# Fitting a minibinder to a mixed surface on a PA domain protein

How does a small helical protein cover a surface where charged and oily groups lie side by side? This site on a PA domain-containing protein from Bacillaceae mixes glutamates, exposed loop backbone, leucines and aromatic rings. Burying nonpolar groups is generally rewarding, but polar groups that lose their water need new partners.

Target sequence: MEVDQLGYTIDGEAGSAAFLSAGQTSPPEDGSSFELVDAGLGYPEDFEGKDLSGKYALIQRGELAFTEKALNAQEAGATGVIIYNNTDGVVNMASEASITIPQLFMLKSDGDQLAEALANGQAVSVEFSGETTTIDNPDAGKMSAFSSWGLTPNLDFKPEITAHKVDKFILH

Starting minibinder, 68 residues: PPSKKEILRILLLRFLRRQARRAARRGRRRADPAAIRSSKSYRRFMRFLDRFFGNDAAEEFFALLRSL

Co-folded model of the target and the binder:
């Protein structure tokens, strides 16, 4: 299976990682490079005191929705966001139209490596040159997970509450 | 016995009612969704949802909050 690949540097040492895009905005393909900033789980307080302008946020999956993490990064001024898995493999990453920055998914092993480098105070940047790589799905019977990548999730478990009922409930 | 979906709905509504009561005790007419999302109680609740219902429940709850 062929997927997109980014280059990264950790204190000048080169590496690469596969990524999957969600939403409506692709990252560059012209070799543009961006500093990576660790934003933990992507709560608003994880961005406090950080300058995200011209940079990508690195966020771990968990607790918050993917869409909330991406929106928080965008509100903090990030040029793009990379959200990496907290479990092995690939999951469907939700997105929505209000997310206008690149929203990228990365595997746990690659994300953990970048996050550890940032936690150790190392300089990390990512480069987007439009390269691709071939990956084997370690769960070959789950190759359909890649084929369903980018589909908007249908959340059948949606509360049966209209806007005016919710307004009355909240005011009580 | 109630289904997992019914339990989740009850927990989401209970959390929202608690936020409304907190806002009322502060003299406010409604809870502010942005203030909720920045609170320690929200972080604790989202950690609980993720652990016991999975991250898909977080997507549903965030969609609900944004509809308020």
């Amino acid at each position: 299976m062929e997927v997109d690949q980014l280059g990264y540097t950790i204190d000048g040492e080169a590496g690469s990682a596969a990524f999957l895009s969600a939403g409506q905005t692709s990252p560059p393909e012209d070799g543009s490079s961006f500093e990576l900033v660790d934003a933990g789980l992507g709560y608003p307080e994880d961005f406090e005191g950080k300058d995200l302008s011209g940079k990508y946020a690195l966020i771990q999956r968990g607790e918050l929705a993917f869409t909330e993490k991406a929106l928080n990064a965008q509100e903090a001024g990030a040029t793009g966001v990379i959200i990496y898995n907290n479990t092995d493999g690939v999951v469907n990453m939700a997105s929505e139209a209000s997310i206008t920055i690149p929203q990228l998914f990365m595997l746990k092993s690659d994300g953990d490596q970048l996050a550890e480098a940032l936690a150790n105070g190392q300089a990390v940047s990512v480069e987007f040159s439009g390269e691709t790589t071939t990956i084997d799905n370690p769960d070959a019977g789950k190759m359909s997970a890649f084929s369903s990548w980018g589909l908007t999730p249908n959340l059948d478990f949606k509360p049966e509450i209209t806007a005016h009922k919710v307004d009355k409930f909240i005011l009580h | 016995p109630p289904s997992k979906k019914e339990i989740l709905r009850i927990l989401l509504l209970r959390f929202l009612r608690r936020q409304a009561r907190r806002a009322a005790r502060r003299g406010r007419r409604r809870a502010d969704p942005a203030a909720i999302r920045s609170s320690k109680s929200y972080r604790r609740f989202m950690r609980f949802l993720d652990r016991f219902f999975g991250n898909d429940a977080a997507e549903e709850f965030f969609a609900l909050l944004r509809s308020l």

All structures and outcomes here are predictions, and none rests on a binding measurement. Each variant is made from the baseline, the best design so far, and compared with it. Target residues are always labelled as such, and all others belong to the binder.

## Helices 3 and 4 and the target's acidic patches

Q: What happens with R29N, in a loop, together with D50N in helix 3?

A: The pair is computed to be about neutral, so the baseline stays. R29 only grazes target L171, and N29 has no lasting partner. Like D50, N50 hydrogen-bonds to the backbone of target E63 and rests against that residue, though the binder shifts and contact with target G62 lapses. The negative charge at position 50 appears dispensable.

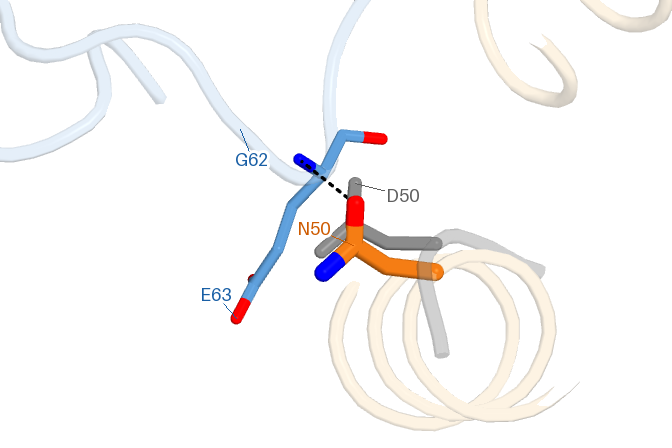
D50N near target G62 and E63, with the old binder laid onto the new pose, the old side chain gray, the new one orange and target residues blue. In every panel, a dashed line is a polar contact in that particular model; only those that persist from model to model count as bonds in the text.

Q: How does D50K fare at the same position?

A: It is expected to hurt badly. The aspartate's fit against target G62 and E63 gives way to a complex with no reliable placement. Lysine might seem a natural partner for a glutamate, but the original hydrogen bond is to backbone, and another positive charge may sit poorly on this arginine-rich helix.

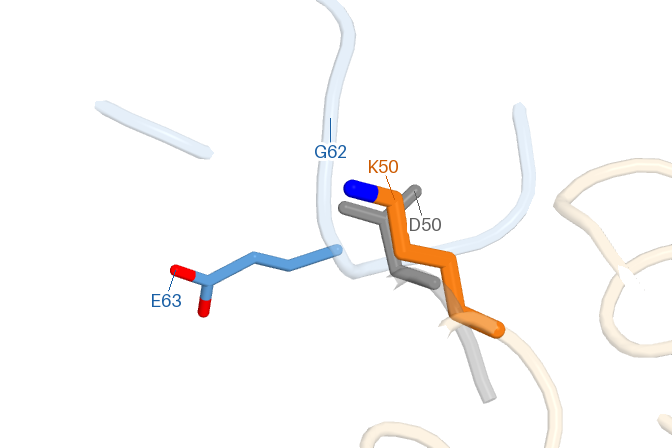
D50K beside target G62 and E63.

Q: What does R66Y do in helix 4?

A: The substitution is computed to be strongly unfavorable. R66 forms a salt bridge with target E96, whereas tyrosine finds no steady contact. The binder moves, and E59 loses its hydrogen bond to target T67. The charge pair probably helps hold this helix in place.

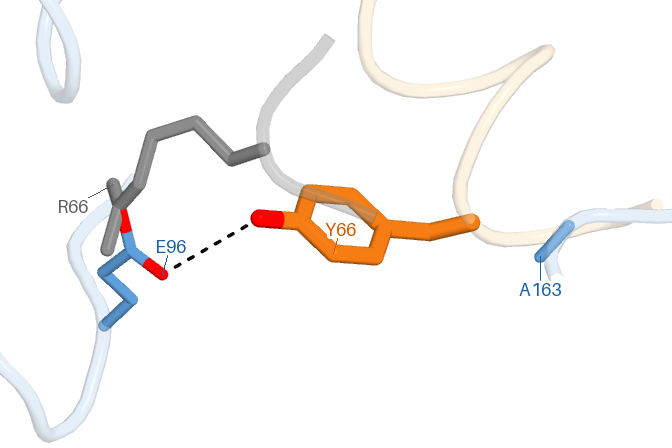
R66Y with target E96 and A163, the old binder laid onto the new pose.

Q: And F62E, one turn earlier?

A: This is expected to hurt greatly. F62 lies against target T67, E68 and L71, and with glutamate there the binder cannot be placed confidently. The likely cost is twofold: a broad nonpolar ring disappears, and a negative charge arrives beside target E68.

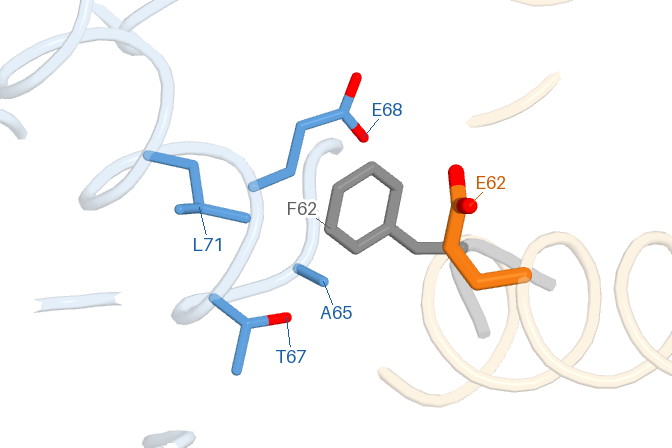
F62E laid onto the earlier pose, among target A65, T67, E68 and L71.

## Helix 1 and the surroundings of the target's R61–A65 loop

Q: What follows from combining R9Y and L16V in helix 1?

A: The combination is computed to be unfavorable. R9 brushes target P159 and E160, and L16 leans on target F169. In the shifted complex, neither replacement keeps a steady contact. Valine may be too short to reach, and it suits helices less well than leucine, but either substitution could be responsible.

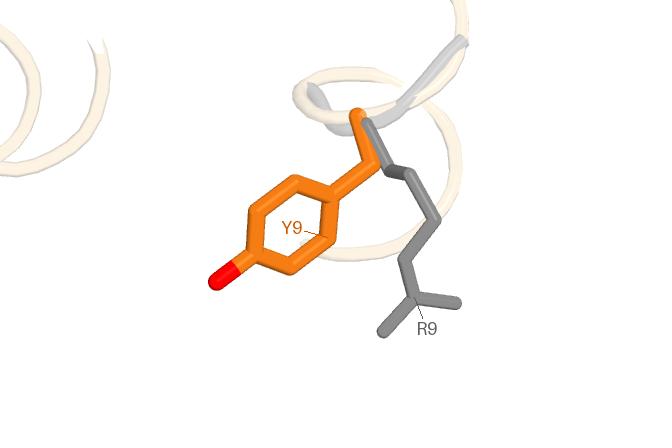
R9Y, with the old binder laid onto the new pose and no target residue near enough to draw.

Q: How does the start of helix 4 respond to N55W?

A: The result is computed to be very unfavorable. N55 hydrogen-bonds to the backbone of target L64. Tryptophan instead meets target R61, F66 and V91 as the binder shifts. Its bulk may displace a close polar fit that the new packing cannot make up for.

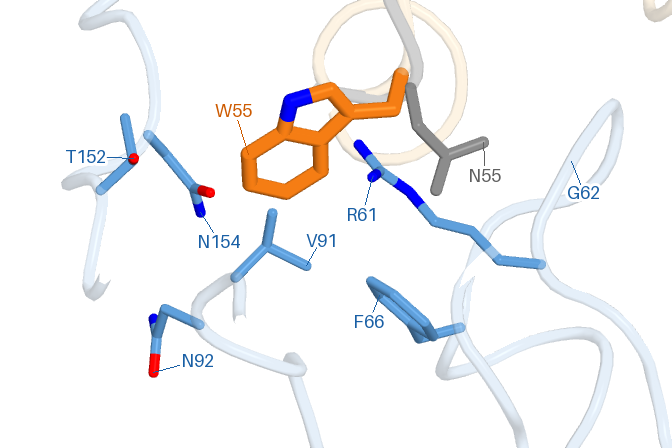
N55W with nearby target residues, including R61, F66 and V91.

Q: What about R17I in helix 1 with R47S in helix 3?

A: Together they are expected to hurt severely. In the baseline, R17 lies against target F169 and R47 forms a salt bridge with target E63. The variant has no dependable pose. Serine cannot replace that charge pair, which is a plausible cause, although its effect cannot be separated from that of R17I.

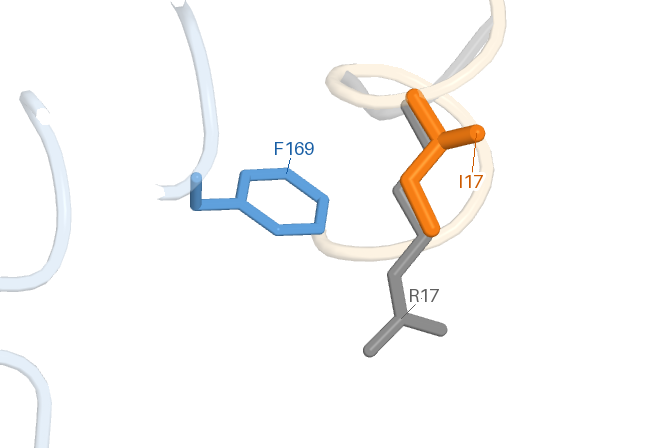
R17I laid onto the earlier pose, beside target F169.

Q: Where does Y42E, in helix 3, leave the design?

A: It is computed to be highly unfavorable. Y42 touches target L64 and E68 and hydrogen-bonds to the latter, while the variant's placement is uncertain. Glutamate lacks both the ring and the hydroxyl donor, and it probably repels target E68.

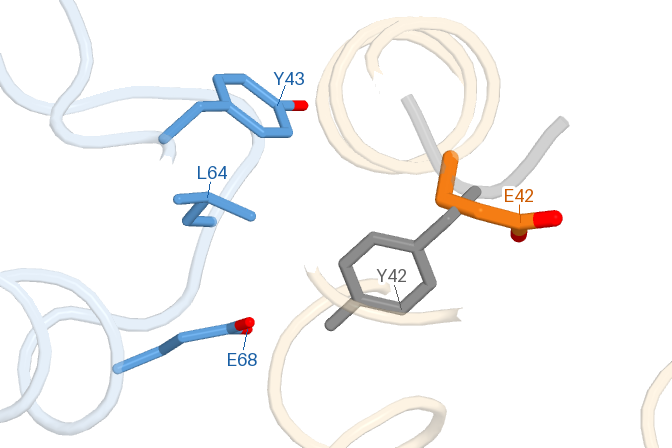
Y42E laid onto the earlier pose, with target Y43, L64 and E68.

## Along helices 1 and 3

Q: What comes of I7R in helix 1 with F52N in helix 3?

A: The pair is expected to help, and it becomes the baseline. Neither position holds a steady target contact before or after. Elsewhere, R9 now meets target F157, D56 meets target W149, and E59 meets target F146. Replacing nonpolar side chains with polar ones may change how the helices settle, but the contacts give no direct explanation, and neither substitution can take the credit alone.

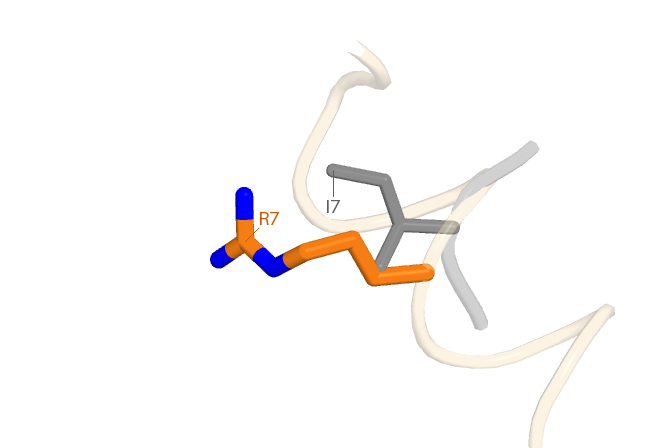
I7R, with no target residue close enough to be drawn.

Q: On this baseline, what is the effect of L16Y in helix 1 plus R43L in helix 3?

A: The effect is computed to be strongly unfavorable. In the baseline, L16 nestles against target V166 and I170, while R43 touches target Y43 and forms a salt bridge with target E45. The variant yields no trustworthy arrangement. Tyrosine may crowd the nonpolar patch, the lost charge pair may matter, or both.

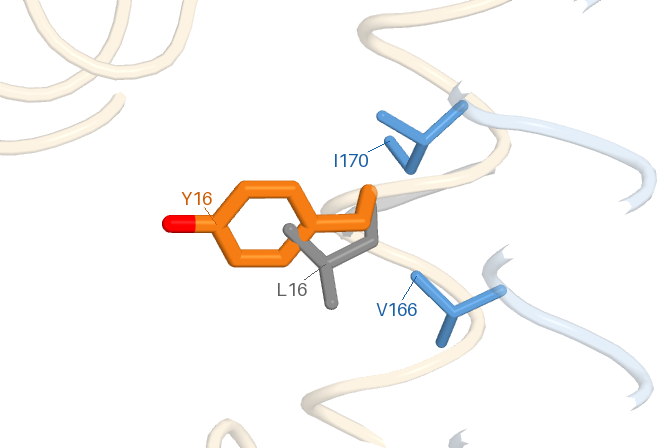
L16Y laid onto the earlier pose, next to target V166 and I170.

Q: What does D50Y do in helix 3?

A: It is computed to be favorable and joins I7R and F52N in the baseline. The aspartate's hydrogen bond to the backbone of target E63 is gone, but tyrosine covers target G62 and E63 and hydrogen-bonds to target N86. R66 also gains a hydrogen bond to target S98. Glycine leaves the loop backbone accessible, which probably suits a flat ring with a polar tip.

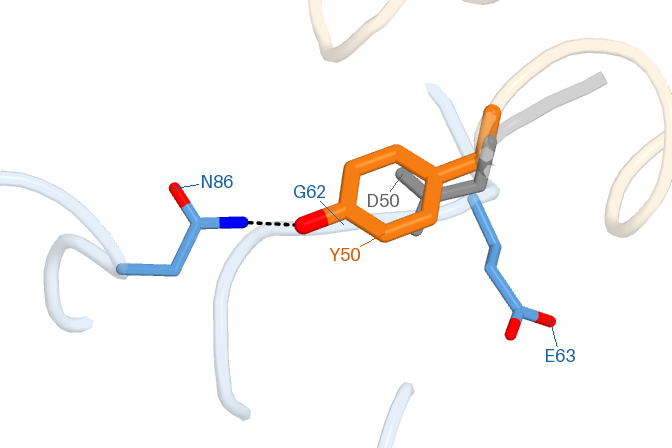
D50Y with target G62, E63 and N86.

## The first turns of helix 4

Q: How does A58S fare in helix 4?

A: It is expected to hurt. Serine touches target L64 just as alanine does, but the binder shifts. L12 leaves target F157 and R66 loses its bond to target S98, although L13 gains contact with target F169. A hydroxyl may be awkward to bury beside leucine, and serine is also a poorer helix former.

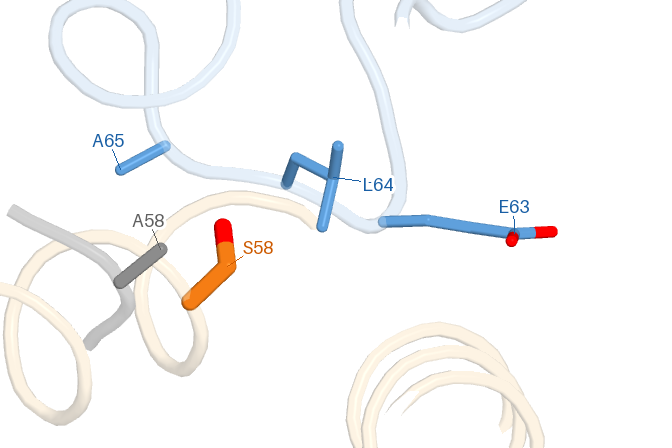
A58S beside target E63, L64 and A65.

Q: What if A58S comes with P2L, in the loop at the N-terminus?

A: This variant is computed to be very unfavorable. Position 2 has no steady target contact as either residue, and position 58 stays against target L64. In the shifted pose, R9 and L12 lose target F157, and L16 loses target I170. P2L seems to deepen the penalty in this pairing, perhaps by disturbing helix 1.

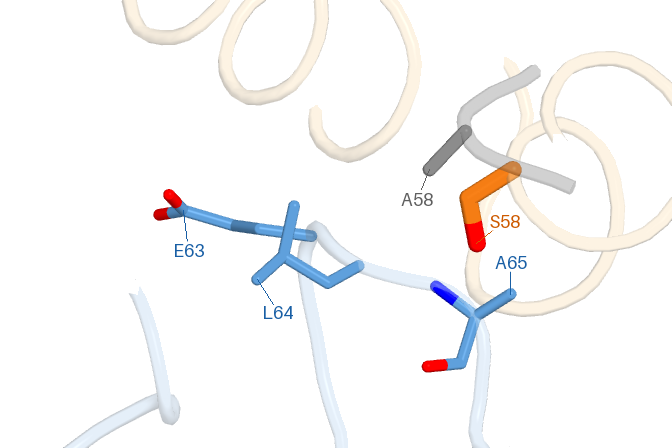
A58S in the variant with P2L, near target E63, L64 and A65.

Q: And P2L paired with D56E in helix 4?

A: Little change is expected, and the baseline stands. Position 2 again has no steady partner. D56 forms a salt bridge with target R61, whereas the longer glutamate only skims target R61 and W149 as the binder moves. That bridge appears nonessential, and P2L is tolerated in this setting.

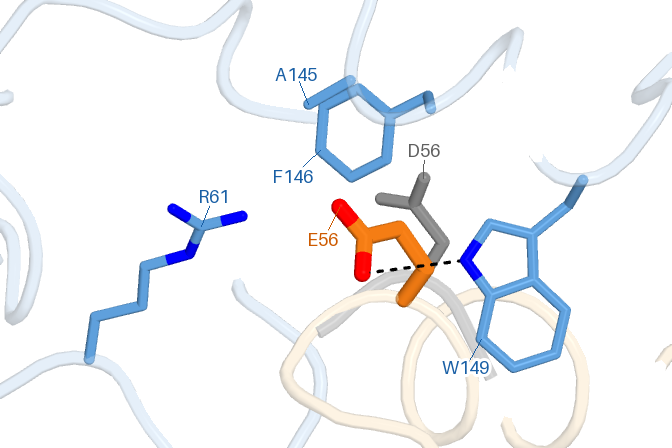
D56E with target R61, A145, F146 and W149.

Q: What does E59A mean for helix 4?

A: The substitution is computed to be unfavorable. E59 rests on target A65 and hydrogen-bonds to the backbone of target F66, while alanine hardly reaches target A65. The binder shifts, gaining a salt bridge from R43 to target D46 but pulling R9 and L12 off target F157. The backbone bond probably helps set the binder's orientation.

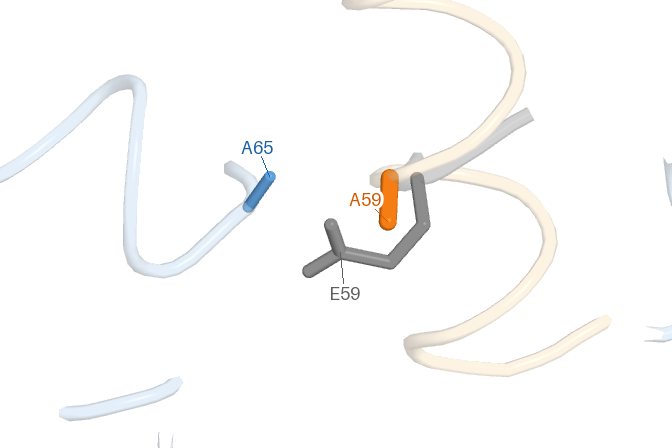
E59A beside target A65, the old binder laid onto the new pose.

Q: How does F53Y, in helix 3, combine with A58S?

A: The two together are expected to hurt. Y53 settles against target W149, which F53 only grazes. S58 keeps alanine's contact with target L64 and adds a hydrogen bond to the backbone of target E63. Yet the pose moves and L12 loses target F157, so the local gains apparently fail to offset the cost of serine. F53Y alone is untested.

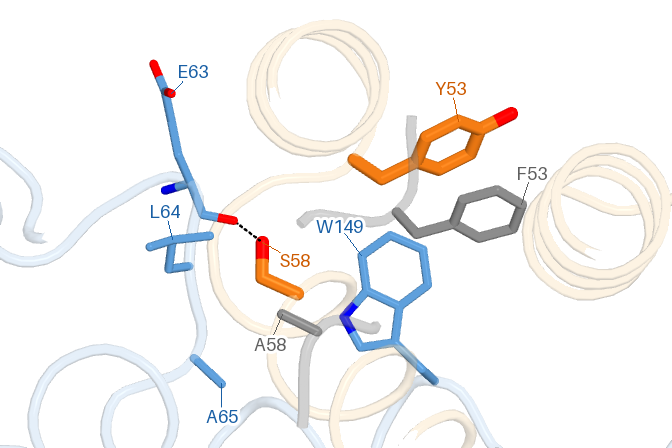
A58S and F53Y with target E63, L64, A65 and W149.

Q: What does D56E do by itself?

A: It is computed to make little difference and is not carried forward. The salt bridge to target R61 is exchanged for packing against target A145 and F146. As the binder shifts, A58 gains target A65, while L12 and L16 lose target F157 and I170, respectively. The gains and losses may roughly cancel.

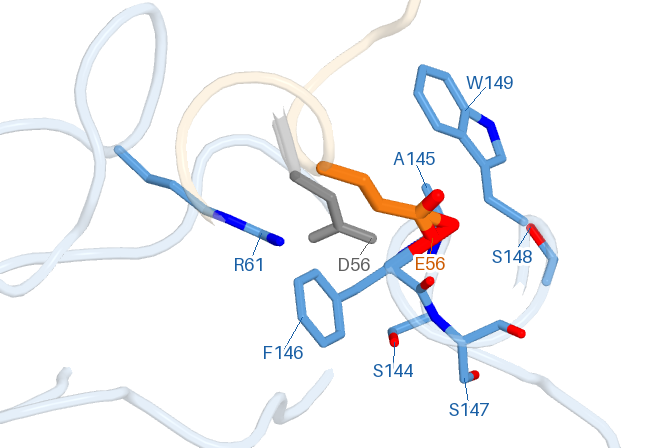
D56E among target residues including R61, A145, F146 and W149.

## The whole interface

The best design carries I7R, D50Y and F52N. It is computed to be far more favorable than the start, and its interface is predicted with confidence.

Final sequence: PPSKKERLRILLLRFLRRQARRAARRGRRRADPAAIRSSKSYRRFMRFLYRNFGNDAAEEFFALLRSL

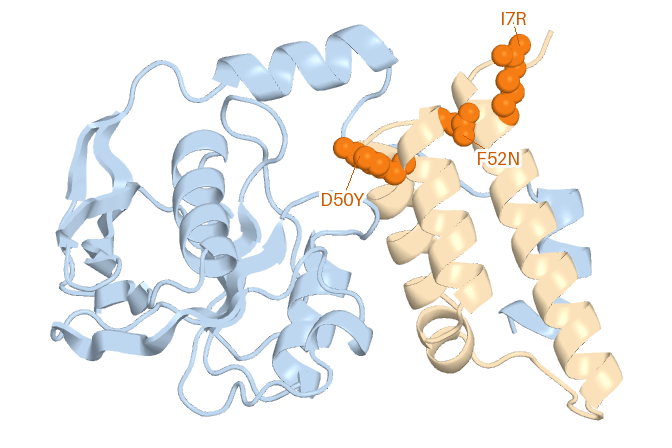
The final complex, with the target pale blue, the binder pale orange and the side chains changed by I7R, D50Y and F52N as orange spheres.

The predictions favor a binder whose helices 3 and 4 cover the target's stretch from R61 to E68. Aromatic side chains suit this region: Y42 with a hydrogen bond to target E68, Y50 with one to target N86, and F62 against target A65, T67 and E68. Between them, the preference is for a compact polar residue at 55, alanine at 58 against target L64, and an acceptor at 59 long enough to reach the backbone of target F66.

Around this core, the predictions favor arginines facing glutamates. The clearest case is R66 with target E96, while support for R43 with target E45 and R47 with target E63 comes only from paired substitutions. Helix 1 adds packing through R9 and L12 on target F157 and L16 on target I170, and polar residues at 7 and 52 are favored as a pair. Position 56 accepts either acidic residue.

The predictions argue against acids at 42 or 62, lysine at 50, tryptophan at 55, serine at 58, alanine at 59 and tyrosine at 66. On this surface, a new contact seems worth having only when the rest of the binder keeps its fit.